Designing a minibinder against a DUF4845 domain

The target is a DUF4845 domain-containing protein from Cellvibrionales. Its site combines one face of a helix with neighbouring beta strands.

Target sequence: MLTGLLRVLPVYLEHRTIVSAMQSVAADYIPGQDHSADVREALRKAWSVNRIAQADVSEVAIDRRRSGVILTLKYQTVFPLIGPIQGVWDFGTVEVDGR

Starting binder, 91 residues: DEEEEEEEEEEARLIAAIAAIPITLMRENGEDDETLIIIDSRGNEFIFEPDGNGIKVKVESSNSDPERTERLLRRIRRYAEEALRAFLAAR

Co-folded model of the target and the binder:
């Protein structure tokens, strides 16, 4: 029980950090002023500041709209459990909308 | 033999107990497309997904003993359901 919690919880917490970082970047997006390159730089900065390692920032899809931006990430991550036992958490599709 | 089966049983209980944690978290998020996979010491891939108030468990295996694999799957499914009920009761 305790070992499982120690291995699973950090993976979940980093996932929440990823979602929060994407939400923040989308919320700061300025339609008509920011370009895709600005969004990618903001994402890279957020990944670096938060030390995100379990997802690749380049996999975040950027969909610019007149009223905001939609950011989408589909990823999974591998994590160790006990001995030779491994876990893979497929977080599916994360979609955030800055509008 | 008995020793190997006892180790398999202990591992099955561990896998099921651990799986209940992410499944509970998936249910709280309301996401339908999240999946947890646990790969045991023999390379069997147990696939866990939330299923209403319960849990759906499947297995992917390359070993040549489908009856043993099916028995292992049934035990893991049962133990996972027990662990999930215990979490819900303790909340």
């Amino acid at each position: 029980m305790l070992t499982g919690l120690l291995r699973v919880l950090p993976v979940y917490l980093e996932h929440r950090t990823i979602v929060s970082a994407m939400q923040s970047v989308a919320a700061d997006y300025i339609p008509g002023q920011d370009h895709s390159a600005d969004v990618r730089e903001a994402l890279r900065k957020a990944w670096s500041v938060n030390r995100i390692a379990q997802a690749d920032v380049s996999e975040v899809a950027i969909d610019r709209r007149r009223s905001g931006v939609i950011l989408t990430l589909k990823y999974q991550t591998v994590f160790p459990l006990i001995g030779p036992i491994q876990g893979v958490w497929d977080f599916g599709t994360v979609e955030v909308d800055g509008r | 033999d008995e020793e190997e089966e006892e180790e398999e049983e202990e591992e099955a209980r561990l896998i099921a107990a651990i799986a209940a944690i992410p499944i509970t978290l998936m249910r709280e998020n309301g996401e339908d497309d999240e999946t947890l996979i646990i790969i045991d010491s023999r390379g069997n891939e147990f696939i866990f997904e939330p299923d209403g108030n319960g849990i759906k468990v499947k297995v992917e295996s390359s070993n040549s003993d489908p009856e043993r694999t099916e028995r292992l799957l049934r035990r893991i499914r049962r133990y996972a359901e027990e662990a999930l009920r215990a979490f819900l009761a303790a909340r």

The binder's first helix lies against target residues including Leu5, Val8, Tyr12 and Trp89, while its first strand pairs with target Gln86, Val88 and Asp90. All structures and binding outcomes here are computed from models of the complex, not measured. Each step mutates the best design so far, called the parent sequence.

We begin with E11F/D33N. Binder Glu11 rests on target Ile85, while binder Asp33 touches target Gly92 and hydrogen-bonds to the Thr93 backbone. Does this variant bind less well than the parent sequence?

Prediction: yes, far less well. Phe11 still meets target Ile85, but Asn33 only grazes the target, and binder Leu25 leaves target Trp89. These losses may outweigh new contacts from binder Ala17 and Glu31.

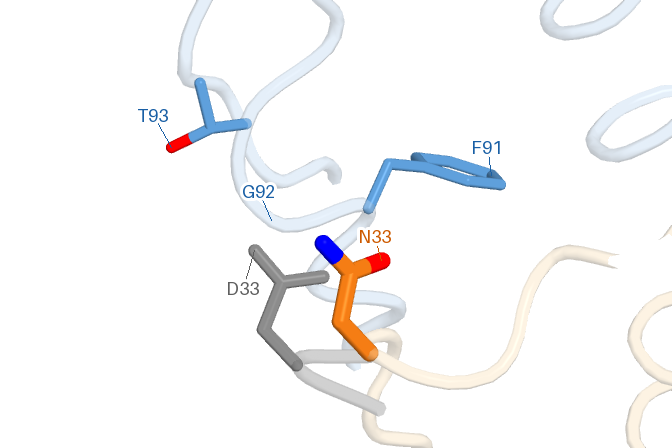
D33N beside target Phe91, Gly92 and Thr93, with the old side chain gray, the new one orange and target residues blue. These views use one predicted model apiece and draw its polar contacts as dashes; the text follows the consensus of the predictions, so the two can differ.

Binder Leu25 lies against target Tyr12 and Trp89, and binder Leu36 against Phe79 and Trp89. If the parent sequence acquires L25Y/L36A, which way does binding move?

Prediction: sharply downward. Tyr25 keeps both partners, but Ala36 reaches neither, and binder Ile38 loses target Leu81. Shortening the leucine probably leaves a hollow among the aromatic rings.

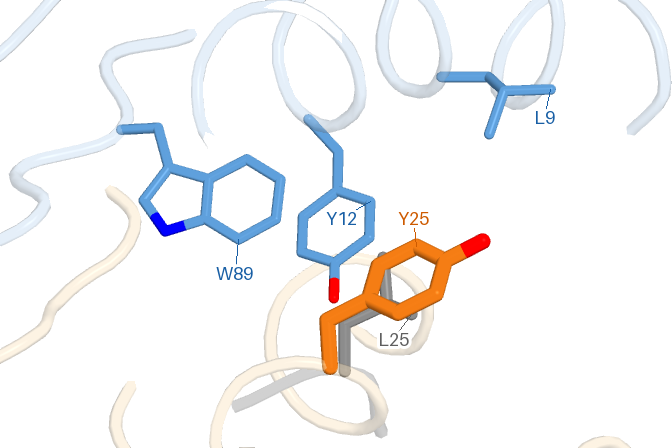
L25Y with target Leu9, Tyr12 and Trp89.

Consider P22A/L25K/M26F/E34D. Binder Pro22, Leu25 and Met26 all contact target Trp89, with Pro22 also reaching Val8 and Leu25 reaching Tyr12. Binder Glu34 hydrogen-bonds to Trp89 and leans on Phe91. Is affinity left intact?

Prediction: no, it drops steeply. The model finds no reliable placement for the binder. A charged lysine among aromatic rings is a plausible cause, but no mutation can be singled out.

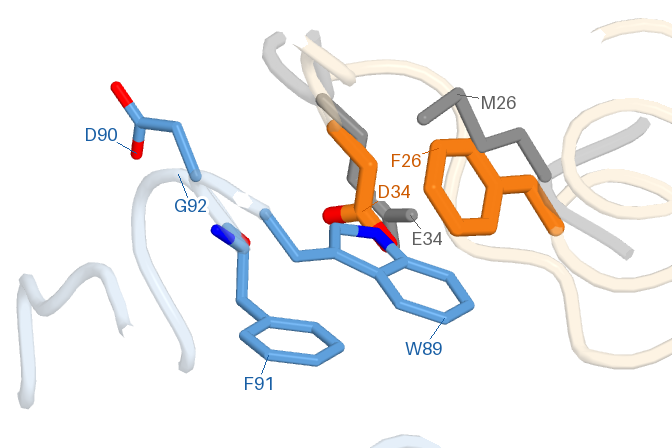
E34D and M26F with target Trp89, Asp90, Phe91 and Gly92.

P22E/M26G replaces the binder proline touching target Val8 and Trp89 and the methionine touching Trp89. How does this variant bind compared with the parent sequence?

Prediction: much more weakly, with no dependable complex. Glutamate would bring charge into a nonpolar patch, while glycine removes a side chain and tends to destabilize helices.

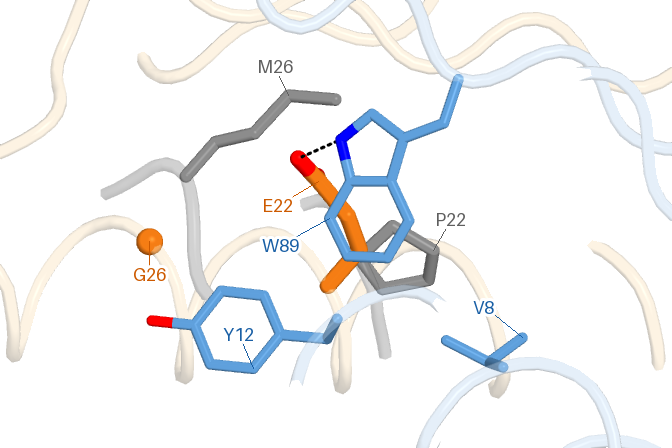
P22E and M26G with target Val8, Tyr12 and Trp89.

E34H/I39T changes binder Glu34, the partner of target Trp89 and Phe91, and binder Ile39, whose backbone pairs with target Gln86. Is binding gained or reduced?

Prediction: reduced. His34 keeps the Trp89 hydrogen bond and adds contacts with target His15 and the Phe91 backbone, and Thr39 stays paired. Binder Asp33 slips off target Gly92, but the contacts do not clearly explain the decline.

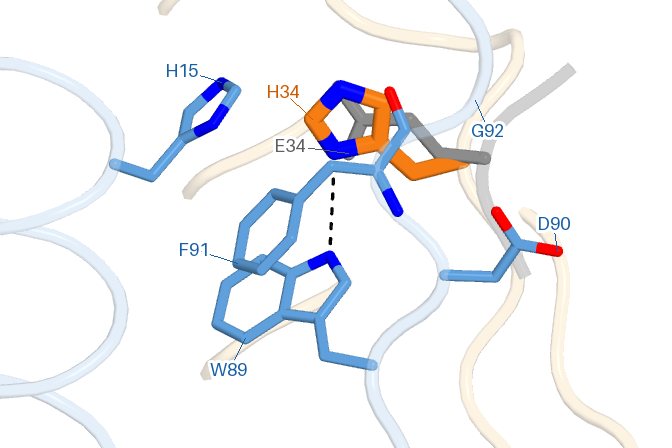
E34H with target His15, Trp89, Asp90, Phe91 and Gly92.

Take E11R/D33Q/E34D/I39A, at binder positions that contact target Ile85, Gly92 and Thr93, Trp89 and Phe91, and Gln86, respectively. Does the variant bind less well than the parent sequence?

Prediction: yes, by a wide margin, and its position on the target is uncertain. Aspartate may be too short to reach target Trp89, and alanine is a poor strand former.

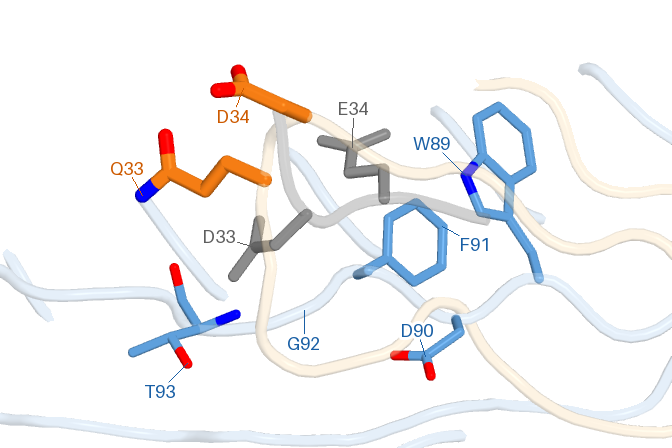
D33Q and E34D, laid onto the parent's pose, with target Trp89 through Thr93.

Binder Pro22 touches target Val8 and Trp89, and binder Asp33 touches Gly92 and Thr93. Binder Thr35 and Ile37 pair with target Asp90 and Val88. With P22A/D33G/T35S/I37T, which way does binding move?

Prediction: upward, and this becomes the parent sequence. Ala22 keeps target Trp89, Gly33 makes only glancing contact, and the strand pairing survives. Binder Glu31 gains a hydrogen bond to target His15 as binder Asn29 loses one to Tyr12. Alanine may regularize the helix and glycine may ease the loop, though neither is tested alone.

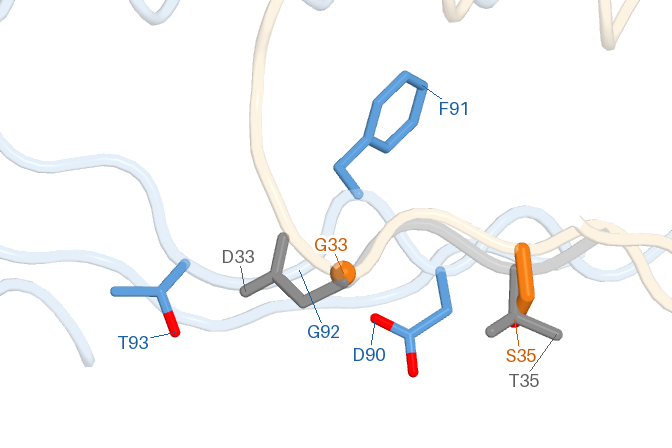
D33G and T35S with target Asp90, Phe91, Gly92 and Thr93.

I18V/I21V trims binder Ile18, which sits on target Gly4 and Leu81, and binder Ile21, which sits on Leu5. Does affinity stay intact?

Prediction: yes, it is about the same, and the parent sequence stays. Val18 meets target Val8 and Leu81, while Val21 just brushes Leu5 and Val8. This patch seems to tolerate slightly smaller nonpolar side chains.

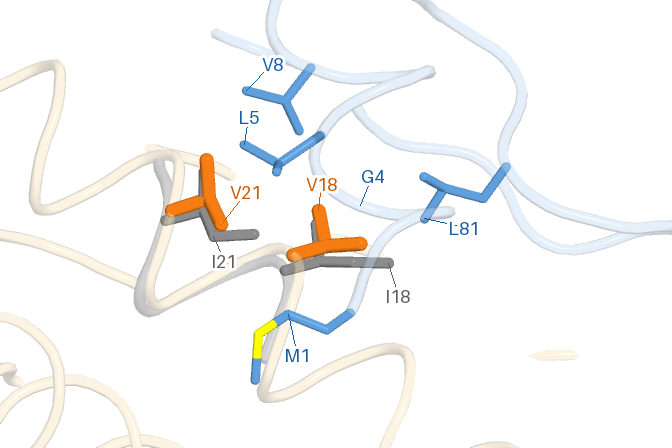
I18V and I21V with target Met1, Gly4, Leu5, Val8 and Leu81.

Now try I18S/E31S/D32I/L36W. Binder Ile18 covers target Gly4 and Leu81, Glu31 bonds to His15, Asp32 skims Gly92 and Thr93, and Leu36 meets Phe79 and Trp89. How does the variant compare?

Prediction: it binds far more weakly, and no convincing arrangement emerges. Serine would give up nonpolar packing, and tryptophan may crowd the leucine's space.

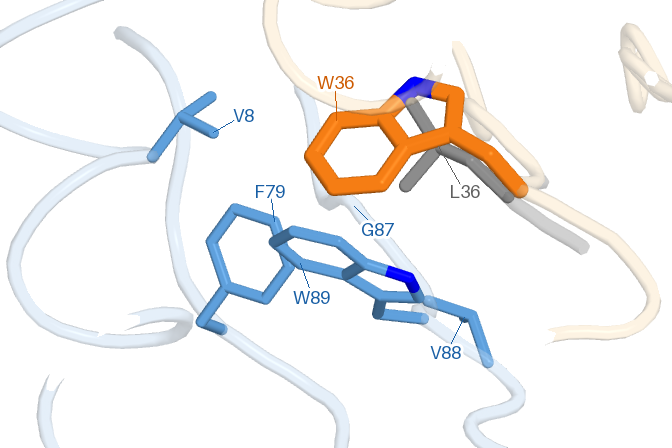
L36W with target Val8, Phe79, Gly87, Val88 and Trp89.

In I21L/M26I/E34I/L36W, the outgoing binder residues touch target Leu5, Trp89, Trp89 and Phe91, and Phe79 and Trp89, respectively. Is binding gained or reduced?

Prediction: greatly reduced. Leu21 and Ile26 keep their partners, and Trp36 adds target Val8 and Leu81. However, Ile34 cannot hydrogen-bond to target Trp89, and binder Leu25 loses that ring. The bulky tryptophan may disturb the fit despite touching more.

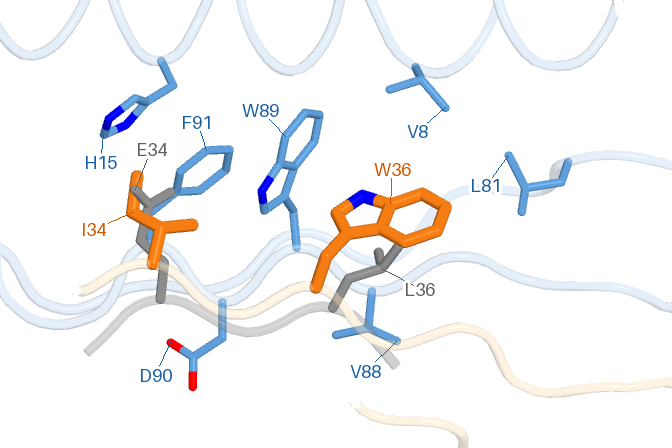
L36W and E34I with target Val8, His15, Leu81 and Val88 through Phe91.

Binder Ala22 sits against target Trp89, and binder Ile38 against Leu81. Does the A22L/I38H variant bind less well than the parent sequence?

Prediction: yes, much less well, with no trustworthy docking. Leucine may be too large beside the target's tryptophan, or histidine too polar for its leucine.

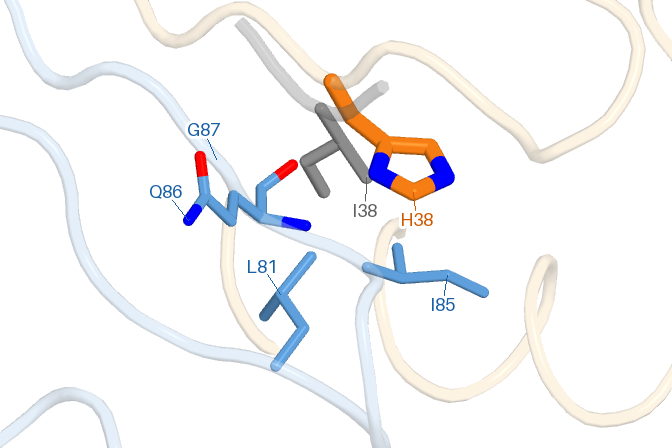
I38H with target Leu81, Ile85, Gln86 and Gly87.

Binder Ile18 contacts target Gly4 and Leu81, Thr37 pairs with Val88, and Ser41 grazes Pro84 and Ile85. Binder Phe87 has no steady partner. Where does I18D/T37W/S41L/F87R take binding?

Prediction: far downward. Asp18 forms a salt bridge with target Arg7, and Leu41 meets Ile85. Trp37 lies on target Phe79 and Trp89 but loses the backbone pairing, and binder Leu25, Glu34 and Ile38 all lose interactions. The new salt bridge apparently cannot repay this disruption.

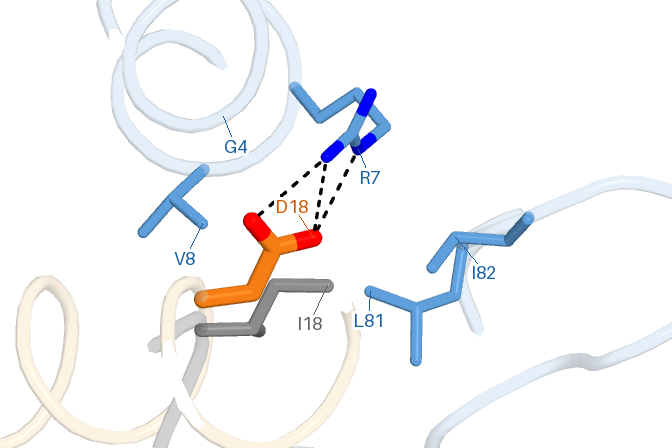
I18D with target Gly4, Arg7, Val8, Leu81 and Ile82.

Consider I18L/L25V/D32S/E34Y. Binder Ile18 meets target Gly4 and Leu81, Leu25 spans Tyr12 and Trp89, Asp32 skims Gly92 and Thr93, and Glu34 engages Trp89 and Phe91. Is affinity preserved?

Prediction: no, it drops. Leu18 adds target Leu5, and Ser32 has no lasting contact. Val25 keeps only target Tyr12 and Tyr34 only Phe91, so a looser hold on Trp89 is a likely cause.

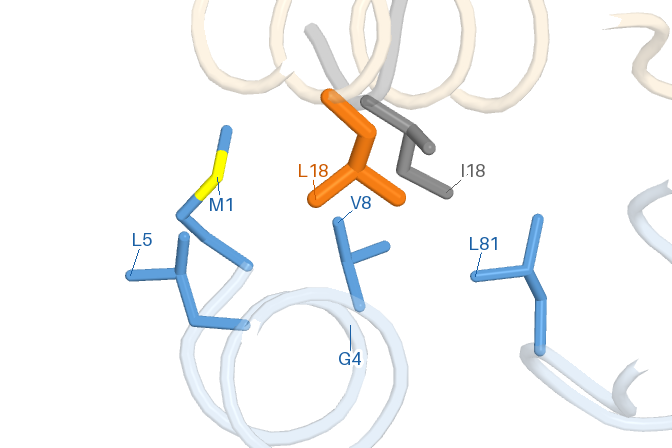
I18L with target Met1, Gly4, Leu5, Val8 and Leu81.

E11D/I21M/E31D/E34L alters the binder's partners for target Ile85, Leu5, His15, and Trp89 and Phe91, respectively. How does this variant bind relative to the parent sequence?

Prediction: more weakly. Asp11 and Met21 keep their contacts, and Asp31 trades target His15 for a hydrogen bond to Tyr12 and a salt bridge with Arg16. Both Leu34 and binder Leu25 are off target Trp89, which again may be the cost.

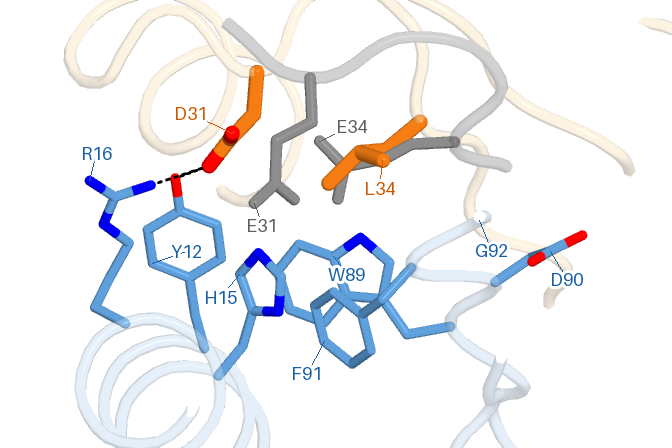
E34L and E31D with target Tyr12, His15, Arg16 and Trp89 through Gly92.

K56R/E81Q changes Lys56 in the binder's third strand and Glu81 in its second helix, neither in steady contact with the target. Is binding gained or reduced?

Prediction: neither, it is essentially unchanged, and the parent sequence stays. The new residues also sit outside the interface, which probably explains the result.

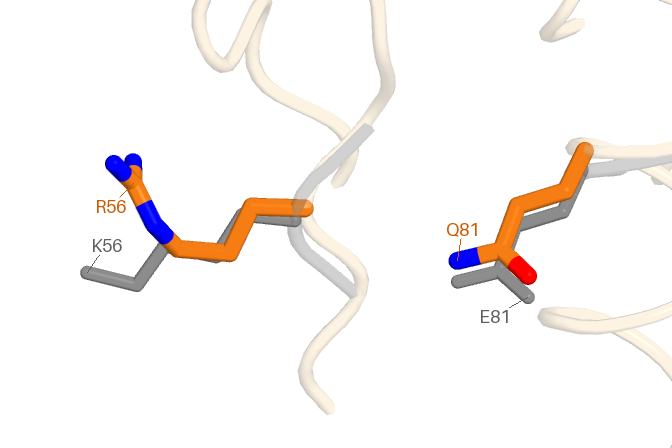
K56R and E81Q, with no target residue close enough to draw.

Binder Ile21 rests on target Leu5, and binder Glu34 hydrogen-bonds to Trp89 while leaning on Phe91. Does the I21L/E34Q variant bind less well than the parent sequence?

Prediction: no, it binds better and becomes the parent sequence. Leu21 reaches target Val8 as well as Leu5, and Gln34 keeps both of glutamate's interactions. Broader packing may help, as may removing a charge beside aromatic rings. Leu21 also appeared in a much poorer variant, so its benefit is not assured.

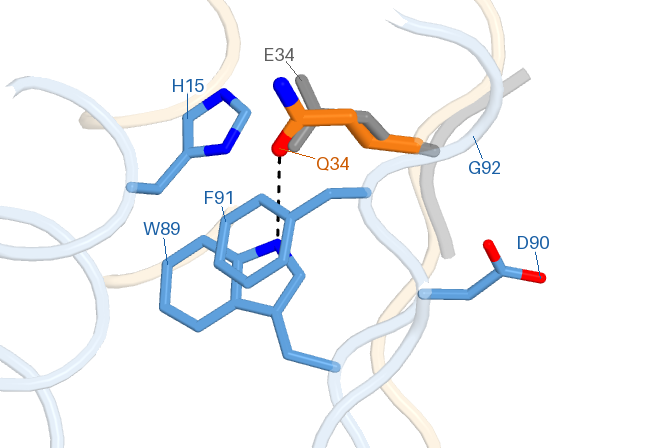
E34Q with target His15, Trp89, Asp90, Phe91 and Gly92.

The best design overall carries I21L/P22A/D33G/E34Q/T35S/I37T. It is predicted to bind better than the starting binder, and its interface is modelled with confidence.

Final sequence: DEEEEEEEEEEARLIAAIAALAITLMRENGEDGQSLTIIDSRGNEFIFEPDGNGIKVKVESSNSDPERTERLLRRIRRYAEEALRAFLAAR

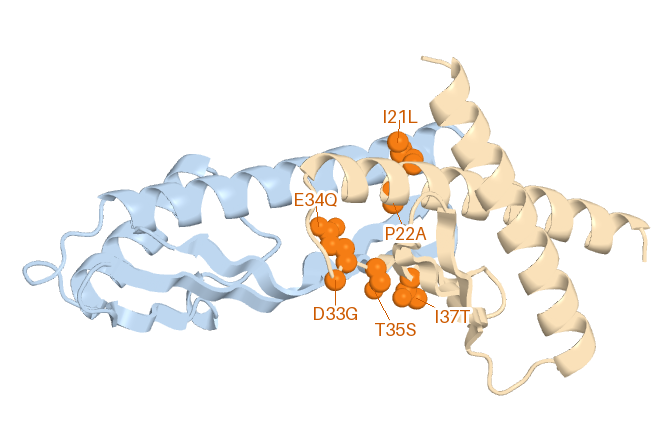
The final complex, with the target pale blue, the binder pale orange and side chains that differ from the start as orange spheres.

What does this target want? The predictions favor a binder that surrounds target Trp89, with a small alanine at binder position 22, leucines at 25 and 36, and methionine at 26. At binder position 34 they favor glutamine or glutamate, long enough to hydrogen-bond to that ring while lying on target Phe91.

They also favor aliphatic side chains at binder positions 18, 21 and 38, covering target Gly4, Leu5, Val8 and Leu81. Binder positions 35, 37 and 39 should maintain backbone pairing with target Asp90, Val88 and Gln86, with serine and threonine sufficient at the first two. In the binder loop, glycine is accommodated at 33, and Glu31 can reach target His15.

The predictions argue against charge in the nonpolar patch, alanine or tryptophan at binder position 36, and changes that pull binder Leu25 off target Trp89. Since mutations always came in groups, these preferences remain inferences, and extra contacts alone do not guarantee stronger predicted binding.